The target is a gamma-glutamylcyclotransferase from a Gammaproteobacteria bacterium, possibly just one domain of the protein. The site combines one face of a helix with the strands and loops beside it, and the binder is an antibody Fv.

Target sequence: MTPAHYFAYGSNMNPARVVDRGIRFTQISAAVLVGYVLSFNKRSREQKGAGHANIVIQLDGCVEGVLYQLESANEIEKMDVFEHVPTNYSRDVVSVKTQADELPAWTYFANPKVVLSGLKPPCWYLAHLLRGRPYLSDRYHEMLESIECVP

Starting Fv: VH: QVQLVQSGAEVKKPGSSVKVSCKASGGDSDDPDYSWVRQAPGQGLEYLGEVIEIFDLANYNKKFKGRVTITADKSTSTAYMELSSLRSEDTAVYYCARTSSKKEKKTIHQLYWGQGTMVTVSS VL: DVVMTQSPLSLPVTLGQPASISCRSSQSLENPDRFSSLNWFQQRPGQSPRRLIYKISKRASGVPDRFSGSGSGTDFTLKISRVEAEDVGVYYCMQMNVFTDTFGQGTKLEIK

A model of the two together, with the target as the first chain:
């Protein structure tokens, strides 16, 4: 009923960041979420004009990311703090595809009150996504590299 | 350097199928992506689709989705493209292409092409 | 599908002179939340294609600096500042937007 997997498509694609946040996991793998696209439309409170990652429905889209097998289903609750639930993000269950199977995972969606178009990620933020390189297709990584970011 | 060697030319009858192989050698690559492109005689390039090995996920040009199958065998470093229900207009040179290793930062934007495989469909 | 339209389709050029090839997409490749990907490929006679430009304006490894790409939205351009004999071939633009990648029709560059 409650998934023990967490799908990261933003700065938590950097496993070192997840470790630093005290989130315990037993396995890391690559996964893709079909029917969505990556957007940087979640407003940053720290940097004017800057956006953090979100995903939006687009039926022909895909979002690639890092799948964490959490030590227990309760580990996801620790991540809620860093995602500022419920103000900034809410989590829900999605179906993600790995090389081996398709399985349910937690992921985070930006709440409407913090969504704004026309934002760009901070360069330090984008660097975390790029650290997910081992878990990305070449096309997706090339797309991430092309994203304009703000210092 | 990655080198891609494709299987030899084929002559096929309408209604049959063809399977072209693309064997990669050299380089350090884990879970590479393979793309397939074709070129009819005197015509331009046409994208067929790709296989993303890390997800075991294939994406196809909808024009060919019902007839094309693209796969990869990690153990042999070989990609395959199979086109079924062949028609005379499928006569073309078929190319495979592959990106460099995900771990090779200096070559991340490199794209390697096979030599091409001529497939002729005639009665 | 995104349709890519090149012009001209045939481009005779005098050696040492500049060349310019236009590519237009049927819909904007700009997305403020995602990258727009536009590539240029060169196919010399009897050879496999090779990538010249990726991400609109970035030269692939080993591509001479006389090749440059530019553009935004729906309009993109490949320029060769000084055409050399080895530049003979067909040039294709290609979009790698969210769905099916599509090529332009090709522009045949010849030395006149």
């Amino acid at each position: 009923m409650t998934p023990a997997h967490y799908f990261a498509y933003g700065s938590n694609m950097n496993p070192a960041r997840v470790v630093d946040r005290g989130i315990r996991f037993t396995q890391i793998s690559a996964a893709v979420l079909v029917g969505y696209v990556l957007s940087f439309n979640k407003r940053s409170r720290e940097q004017k004009g800057a956006g953090h990652a979100n995903i939006v429905i687009q039926l022909d889209g895909c979002v690639e990311g890092v799948l964490y097998q959490l030590e227990s289903a309760n580990e996801i609750e620790k991540m809620d703090v860093f995602e500022h639930v419920p103000t900034n993000y809410s989590r829900d269950v999605v179906s993600v595809k790995t090389q081996a199977d398709e399985l349910p995972a937690w992921t985070y969606f930006a709440n409407p009150k913090v969504v704004l178009s026309g934002l760009k990620p901070p360069c330090w933020y984008l660097a975390h996504l790029l650290r997910g390189r081992p878990y990305l297709s070449d096309r997706y990584h090339e797309m991430l590299e092309s994203i304009e970011c703000v210092p | 350097q990655v080198q891609l060697v494709q299987s030899g030319a084929e002559v096929k009858k309408p209604g049959s199928s063809v399977k072209v192989s693309c064997k990669a050698s050299g380089g350090d690559s884990d879970d590479p992506d393979y793309s397939w492109v074709r070129q009819a005689p005197g015509q331009g390039l046409e994208y067929l689709g790709e296989v993303i090995e890390i997800f075991d996920l294939a994406n196809y040009n909808k024009k060919f989705k019902g007839r094309v199958t693209i796969t990869a065998d990690k153990s042999t470093s070989t990609a395959y493209m199979e086109l079924s229900s062949l028609r005379s207009e499928d006569t073309a040179v078929y190319y495979c292409a592959r990106t460099s290793s995900k771990k090779e930062k200096k070559t991340i934007h490199q794209l390697y092409w096979g030599q091409g495989t001529m497939v002729t469909v005639s009665s | 599908d995104v349709v890519m339209t090149q012009s001209p389709l045939s481009l005779p050029v005098t050696l040492g002179q500049p060349a310019s090839i236009s590519c237009r997409s049927s819909q904007s490749l700009e997305n403020p939340d995602r990258f727009s990907s536009l590539n240029w490929f060169q196919q010399r006679p009897g050879q496999s294609p090779r990538r010249l430009i990726y991400k609109i304006s970035k030269r692939a490894s080993g591509v001479p600096d006389r090749f440059s790409g530019s553009g935004s939205g729906t309009d993109f351009t490949l320029k060769i500042s000084r055409v050399e004999a080895e530049d003979v071939g067909v040039y294709y633009c290609m979009q790698m937007n969210v769905f099916t990648d599509t090529f332009g029709q090709g522009t045949k560059l010849e030395i006149k």

Residues are numbered sequentially along each chain, not by an antibody scheme. All structures and binding effects here are computed, and none is measured. Each variant is built on and compared with the template, the best design so far.

We begin with heavy-chain p.Lys102Thr in CDR-H3, where the lysine lies against the target's Arg133, positive charge beside positive charge. Predicted binding is essentially unchanged. Threonine only grazes Arg133, while heavy-chain Ser101 gains a hydrogen bond to target Asp138 and heavy-chain Tyr47 loses one to target Arg139. The repulsion probably costs little, and the lysine stays.

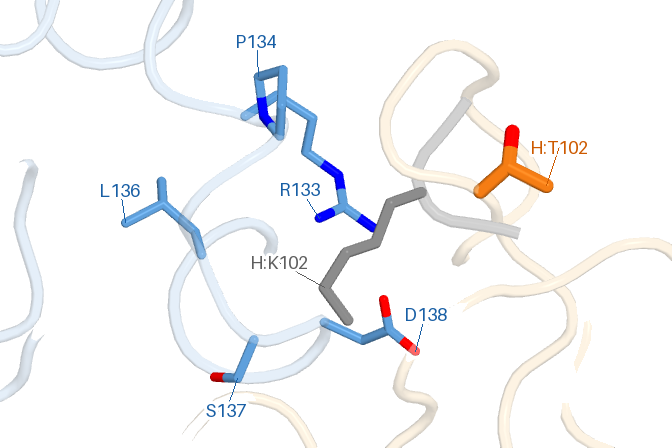
Heavy-chain p.Lys102Thr near target Arg133 and Asp138, with the old side chain gray, the new one orange and target residues blue. In every panel, a dashed line is a polar contact in that particular model; some don't hold up in repeat predictions, and the text doesn't count them.

Heavy-chain p.Phe55Met replaces a CDR-H2 ring that rests on target Ala30, Ala31, Val32 and Glu64, with its backbone hydrogen-bonded to target Lys97. Predicted binding is weaker. Methionine reaches the same four residues, but the backbone bond goes, as does the packing of heavy-chain Leu57 on Lys97 and light-chain Met96 on target Arg139. A flexible chain may brace the loop against these strands less well than a rigid ring.

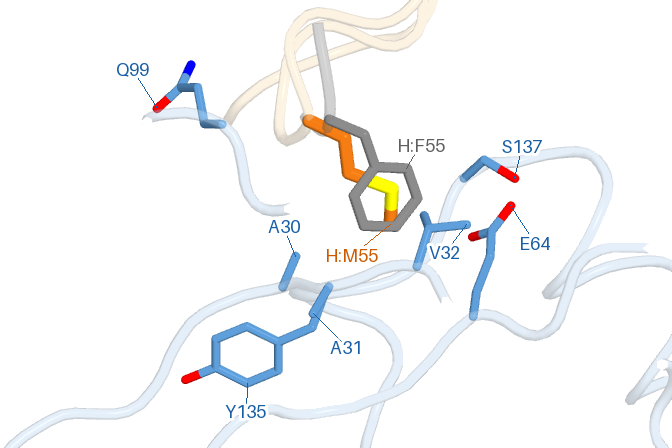
Heavy-chain p.Phe55Met beside target Ala30, Ala31, Val32 and Glu64.

Heavy-chain p.Phe55Ser exchanges that same ring for a small polar group. This time predicted binding is far weaker, and the complex cannot be placed reliably enough to read contacts. Together, the two substitutions suggest that this patch needs hydrophobic bulk, which methionine partly supplies and serine lacks. The template keeps phenylalanine.

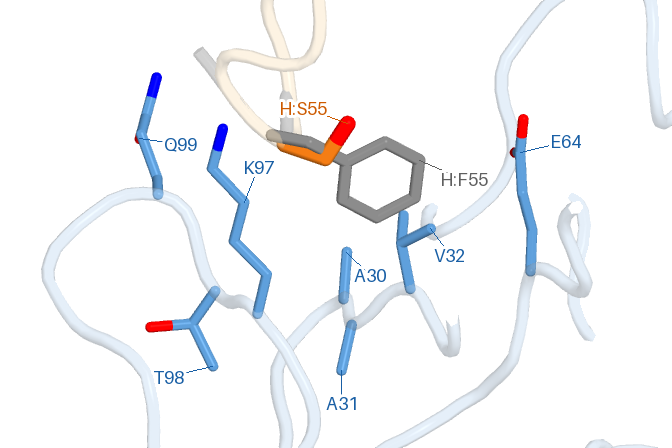
Heavy-chain p.Phe55Ser with target Ala30, Val32, Glu64 and Lys97.

In CDR-H1, heavy-chain p.Asp33Leu removes an aspartate that touches target Ser137 and hydrogen-bonds to the backbone of target Asp138, despite sitting near that residue's negative charge. The result is much weaker predicted binding, with no dependable model of the complex. Leucine's side chain cannot accept a hydrogen bond, and that loss plausibly outweighs any relief from repulsion. Aspartate is retained.

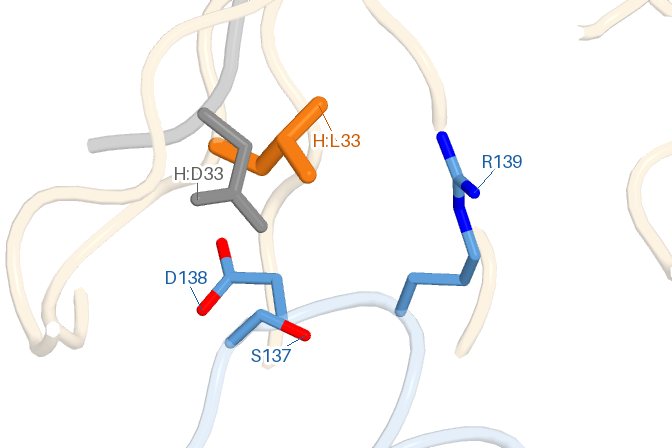
Heavy-chain p.Asp33Leu next to target Ser137, Asp138 and Arg139.

Light-chain p.Phe99Thr alters CDR-L3, where the ring leans on target Asp60. Predicted binding becomes far stronger, and this variant is now the template. Threonine itself only brushes target Asp60, Cys62 and Arg139, but the backbones of light-chain Asn97 and Thr100 now hydrogen-bond to Arg139, and light-chain Met96 meets target Glu142. The bulky ring, a poor partner for a carboxylate, may have kept the loop from settling around the arginine.

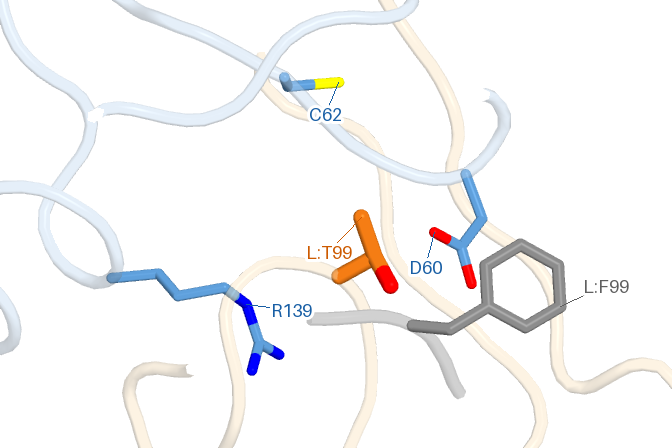
Light-chain p.Phe99Thr among target Asp60, Cys62 and Arg139.

Nearby, light-chain p.Asn97Thr changes one of the residues whose backbone holds target Arg139. It gives stronger predicted binding and is carried forward. The backbone bond persists, heavy-chain Asp33 adds a hydrogen bond to the Arg139 backbone, and heavy-chain Lys62 forms a salt bridge with target Asp60. The local contacts do not explain the gain, though a beta-branched residue might steady the loop and adjust how the Fv sits.

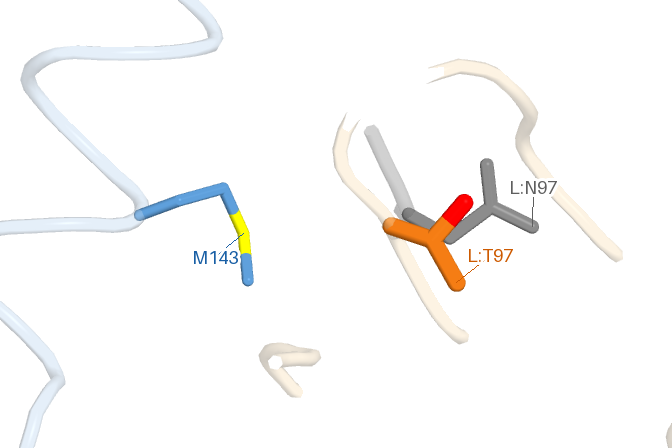
Light-chain p.Asn97Thr alongside target Met143.

Back in CDR-H2, heavy-chain p.Ile52Lys replaces an isoleucine that makes only glancing contact with target Glu64 and Ser137. With lysine, predicted binding is stronger, so the template takes this mutation too. The new side chain forms a salt bridge with Glu64 and lies along target Ser137 and Arg139. Heavy-chain Ile54 gains packing on target Leu136 and Ser137, although a few contacts elsewhere lapse. Lysine probably suits the spot because it offers both an aliphatic stem and a complementary charge.

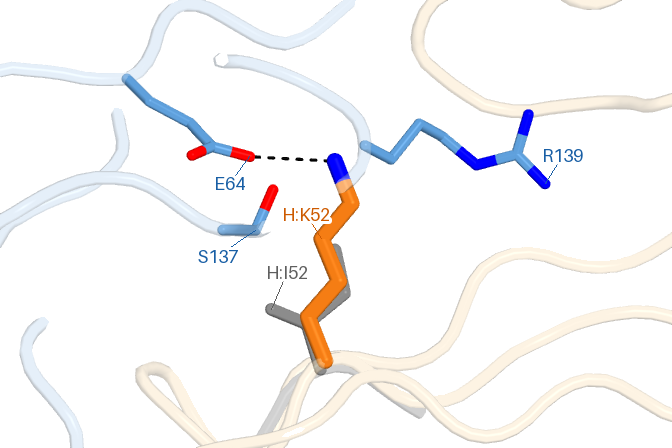
Heavy-chain p.Ile52Lys with target Glu64, Ser137 and Arg139.

Light-chain p.Arg34Val takes out a CDR-L1 arginine that is salt-bridged to target Asp60 in the template. There is little change in predicted binding, and arginine stays. Valine finds no lasting contact, and light-chain Asp33 loses its hydrogen bond to target Ser39, while heavy-chain Asp31 and Tyr47 gain bonds to target Gln99 and Arg139, respectively. These may compensate, or the bridge may be dispensable because heavy-chain Lys62 also pairs with Asp60.

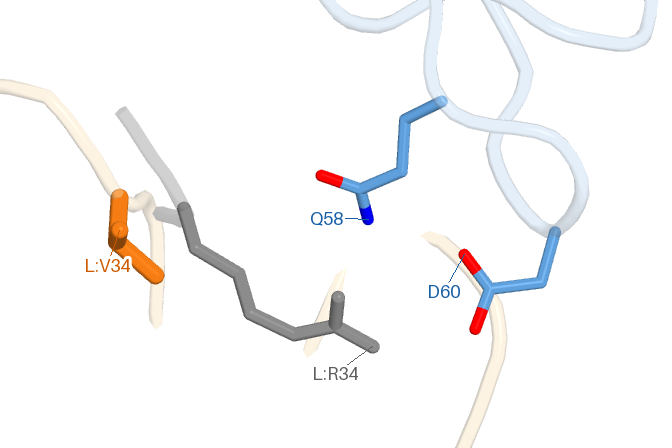
Light-chain p.Arg34Val near target Gln58 and Asp60.

Heavy-chain p.Asp31Glu lengthens a CDR-H1 acid that scarcely reaches target Gln99. Predicted binding holds level. Glutamate does hydrogen-bond to Gln99, but heavy-chain Leu57 loses contact with target Val34. A bond that must compete with water may be worth little here, and the mutation is not kept.

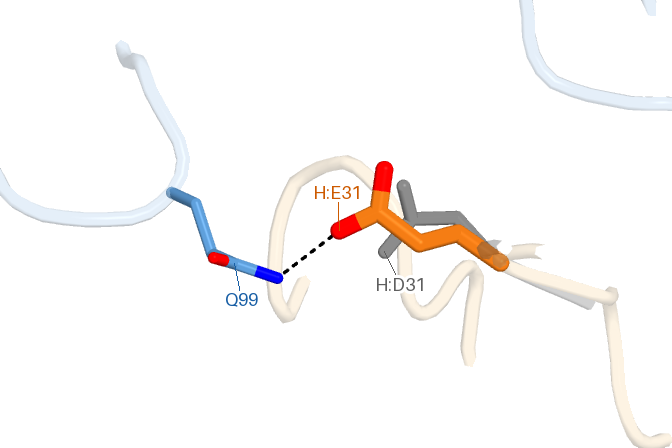
Heavy-chain p.Asp31Glu beside target Gln99.

In CDR-H3, heavy-chain p.Thr107Ile changes a residue with no persistent target contact. The variant matches the template in predicted binding and is set aside. Isoleucine finds no partner either, so its added hydrophobic surface presumably goes unused.

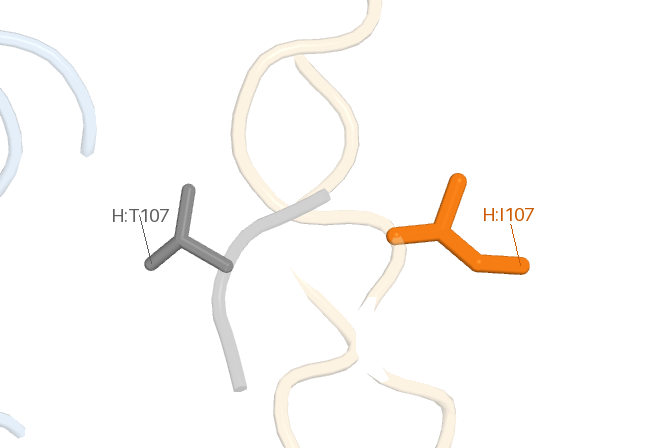
Heavy-chain p.Thr107Ile, with the old binder overlaid on the new pose and no target residue close enough to draw.

Heavy-chain p.Glu53Leu swaps a CDR-H2 residue that holds target Gln99 through its backbone. Predicted binding is neither stronger nor weaker, so glutamate remains. Leucine makes the same bond, and heavy-chain Asp31 picks up another to Gln99. The main chain appears to do the work at this position.

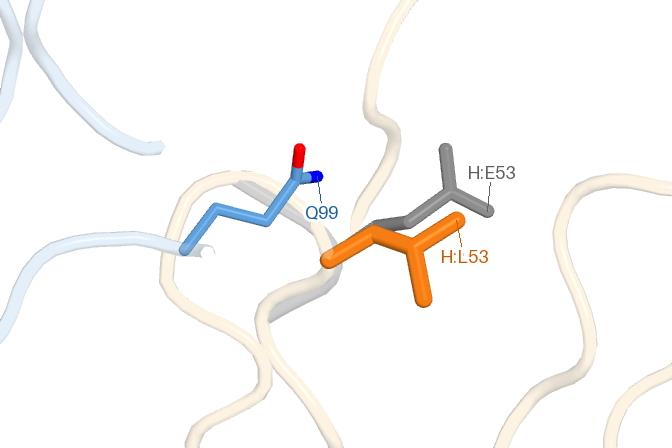
Heavy-chain p.Glu53Leu next to target Gln99.

Heavy-chain p.Ser101Ile enlarges a CDR-H3 serine that has no stable contact in the template. This leaves predicted binding about where it was. Isoleucine reaches target Asp138, but hydrocarbon against a charged residue probably earns little, and the template keeps serine.

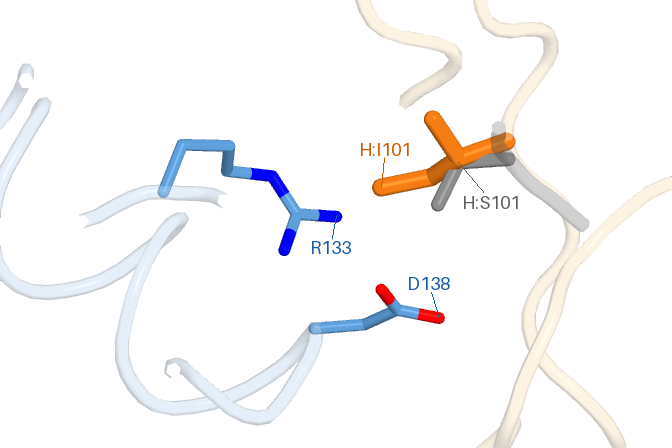
Heavy-chain p.Ser101Ile with target Arg133 and Asp138.

Light-chain p.Tyr54Phe removes the hydroxyl from a framework tyrosine that just skims target Glu142. No appreciable shift in predicted binding follows. Phenylalanine makes the same marginal contact, suggesting that the hydroxyl contributes little, and the template stands.

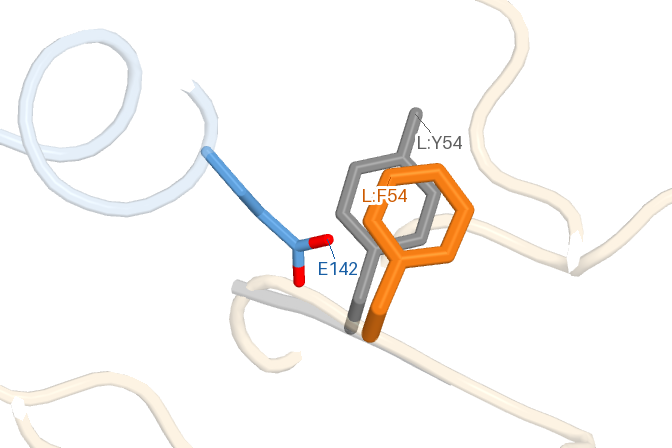
Light-chain p.Tyr54Phe near target Glu142.

Heavy-chain p.Thr107Pro puts a backbone constraint in place of the unengaged CDR-H3 threonine. Predicted binding is much the same, and proline is not adopted. It makes no steady contact, although heavy-chain Asp31 and Tyr47 gain hydrogen bonds to target Gln99 and Arg139. Tolerance of both isoleucine and proline suggests that the interface asks little of this position.

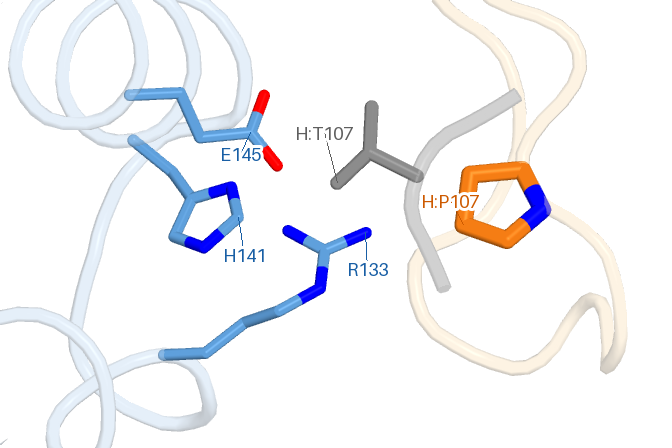
Heavy-chain p.Thr107Pro with target Arg133, His141 and Glu145.

Light-chain p.Thr97Ser trims a methyl group from the CDR-L3 threonine introduced earlier, whose backbone binds target Arg139. Predicted binding is comparable, and threonine stays. Serine preserves the bond, and heavy-chain Tyr47 gains one to Arg139. Beta branching therefore seems unnecessary, and a small hydroxyl-bearing residue may simply fit this loop better than asparagine.

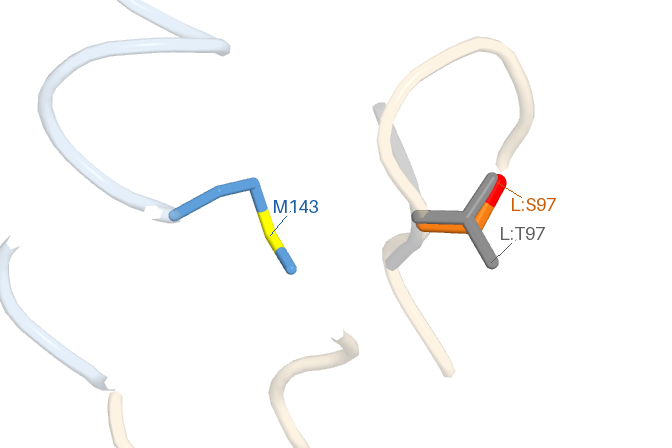
Light-chain p.Thr97Ser alongside target Met143.

The best design of the series carries light-chain p.Phe99Thr and p.Asn97Thr with heavy-chain p.Ile52Lys. Its predicted binding is far stronger than that of the starting Fv, and its interface is modelled with confidence.

Final Fv: VH: QVQLVQSGAEVKKPGSSVKVSCKASGGDSDDPDYSWVRQAPGQGLEYLGEVKEIFDLANYNKKFKGRVTITADKSTSTAYMELSSLRSEDTAVYYCARTSSKKEKKTIHQLYWGQGTMVTVSS VL: DVVMTQSPLSLPVTLGQPASISCRSSQSLENPDRFSSLNWFQQRPGQSPRRLIYKISKRASGVPDRFSGSGSGTDFTLKISRVEAEDVGVYYCMQMTVTTDTFGQGTKLEIK

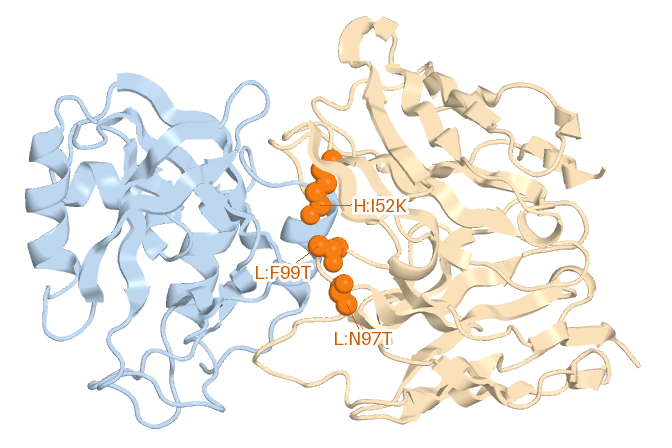
The whole final complex, with the target pale blue, the binder pale orange and the side chains that differ from the start as orange spheres.

The predictions favor a binder that surrounds target Arg139, with salt bridges from heavy-chain Glu50 and light-chain Asp101 and backbone hydrogen bonds from light-chain positions 97 and 100. The two acids were never varied, so their role rests on modelled contacts alone. CDR-L3 does best with small polar residues: threonine at light-chain 99, and threonine or serine at 97. On the heavy chain, the preferences are aspartate at 33 for the backbone at the start of the target helix, lysine at 52 for target Glu64, and phenylalanine at 55 over target Ala30 to Val32.

The same predictions argue against a bulky ring at light-chain 99, a hydrophobic replacement for heavy-chain Asp33, and a smaller or more flexible side chain at heavy-chain 55. Extra contacts from heavy-chain 31 or 101 bring no evident benefit, so the fit around target Arg139 and the neighbouring strands deserves attention first.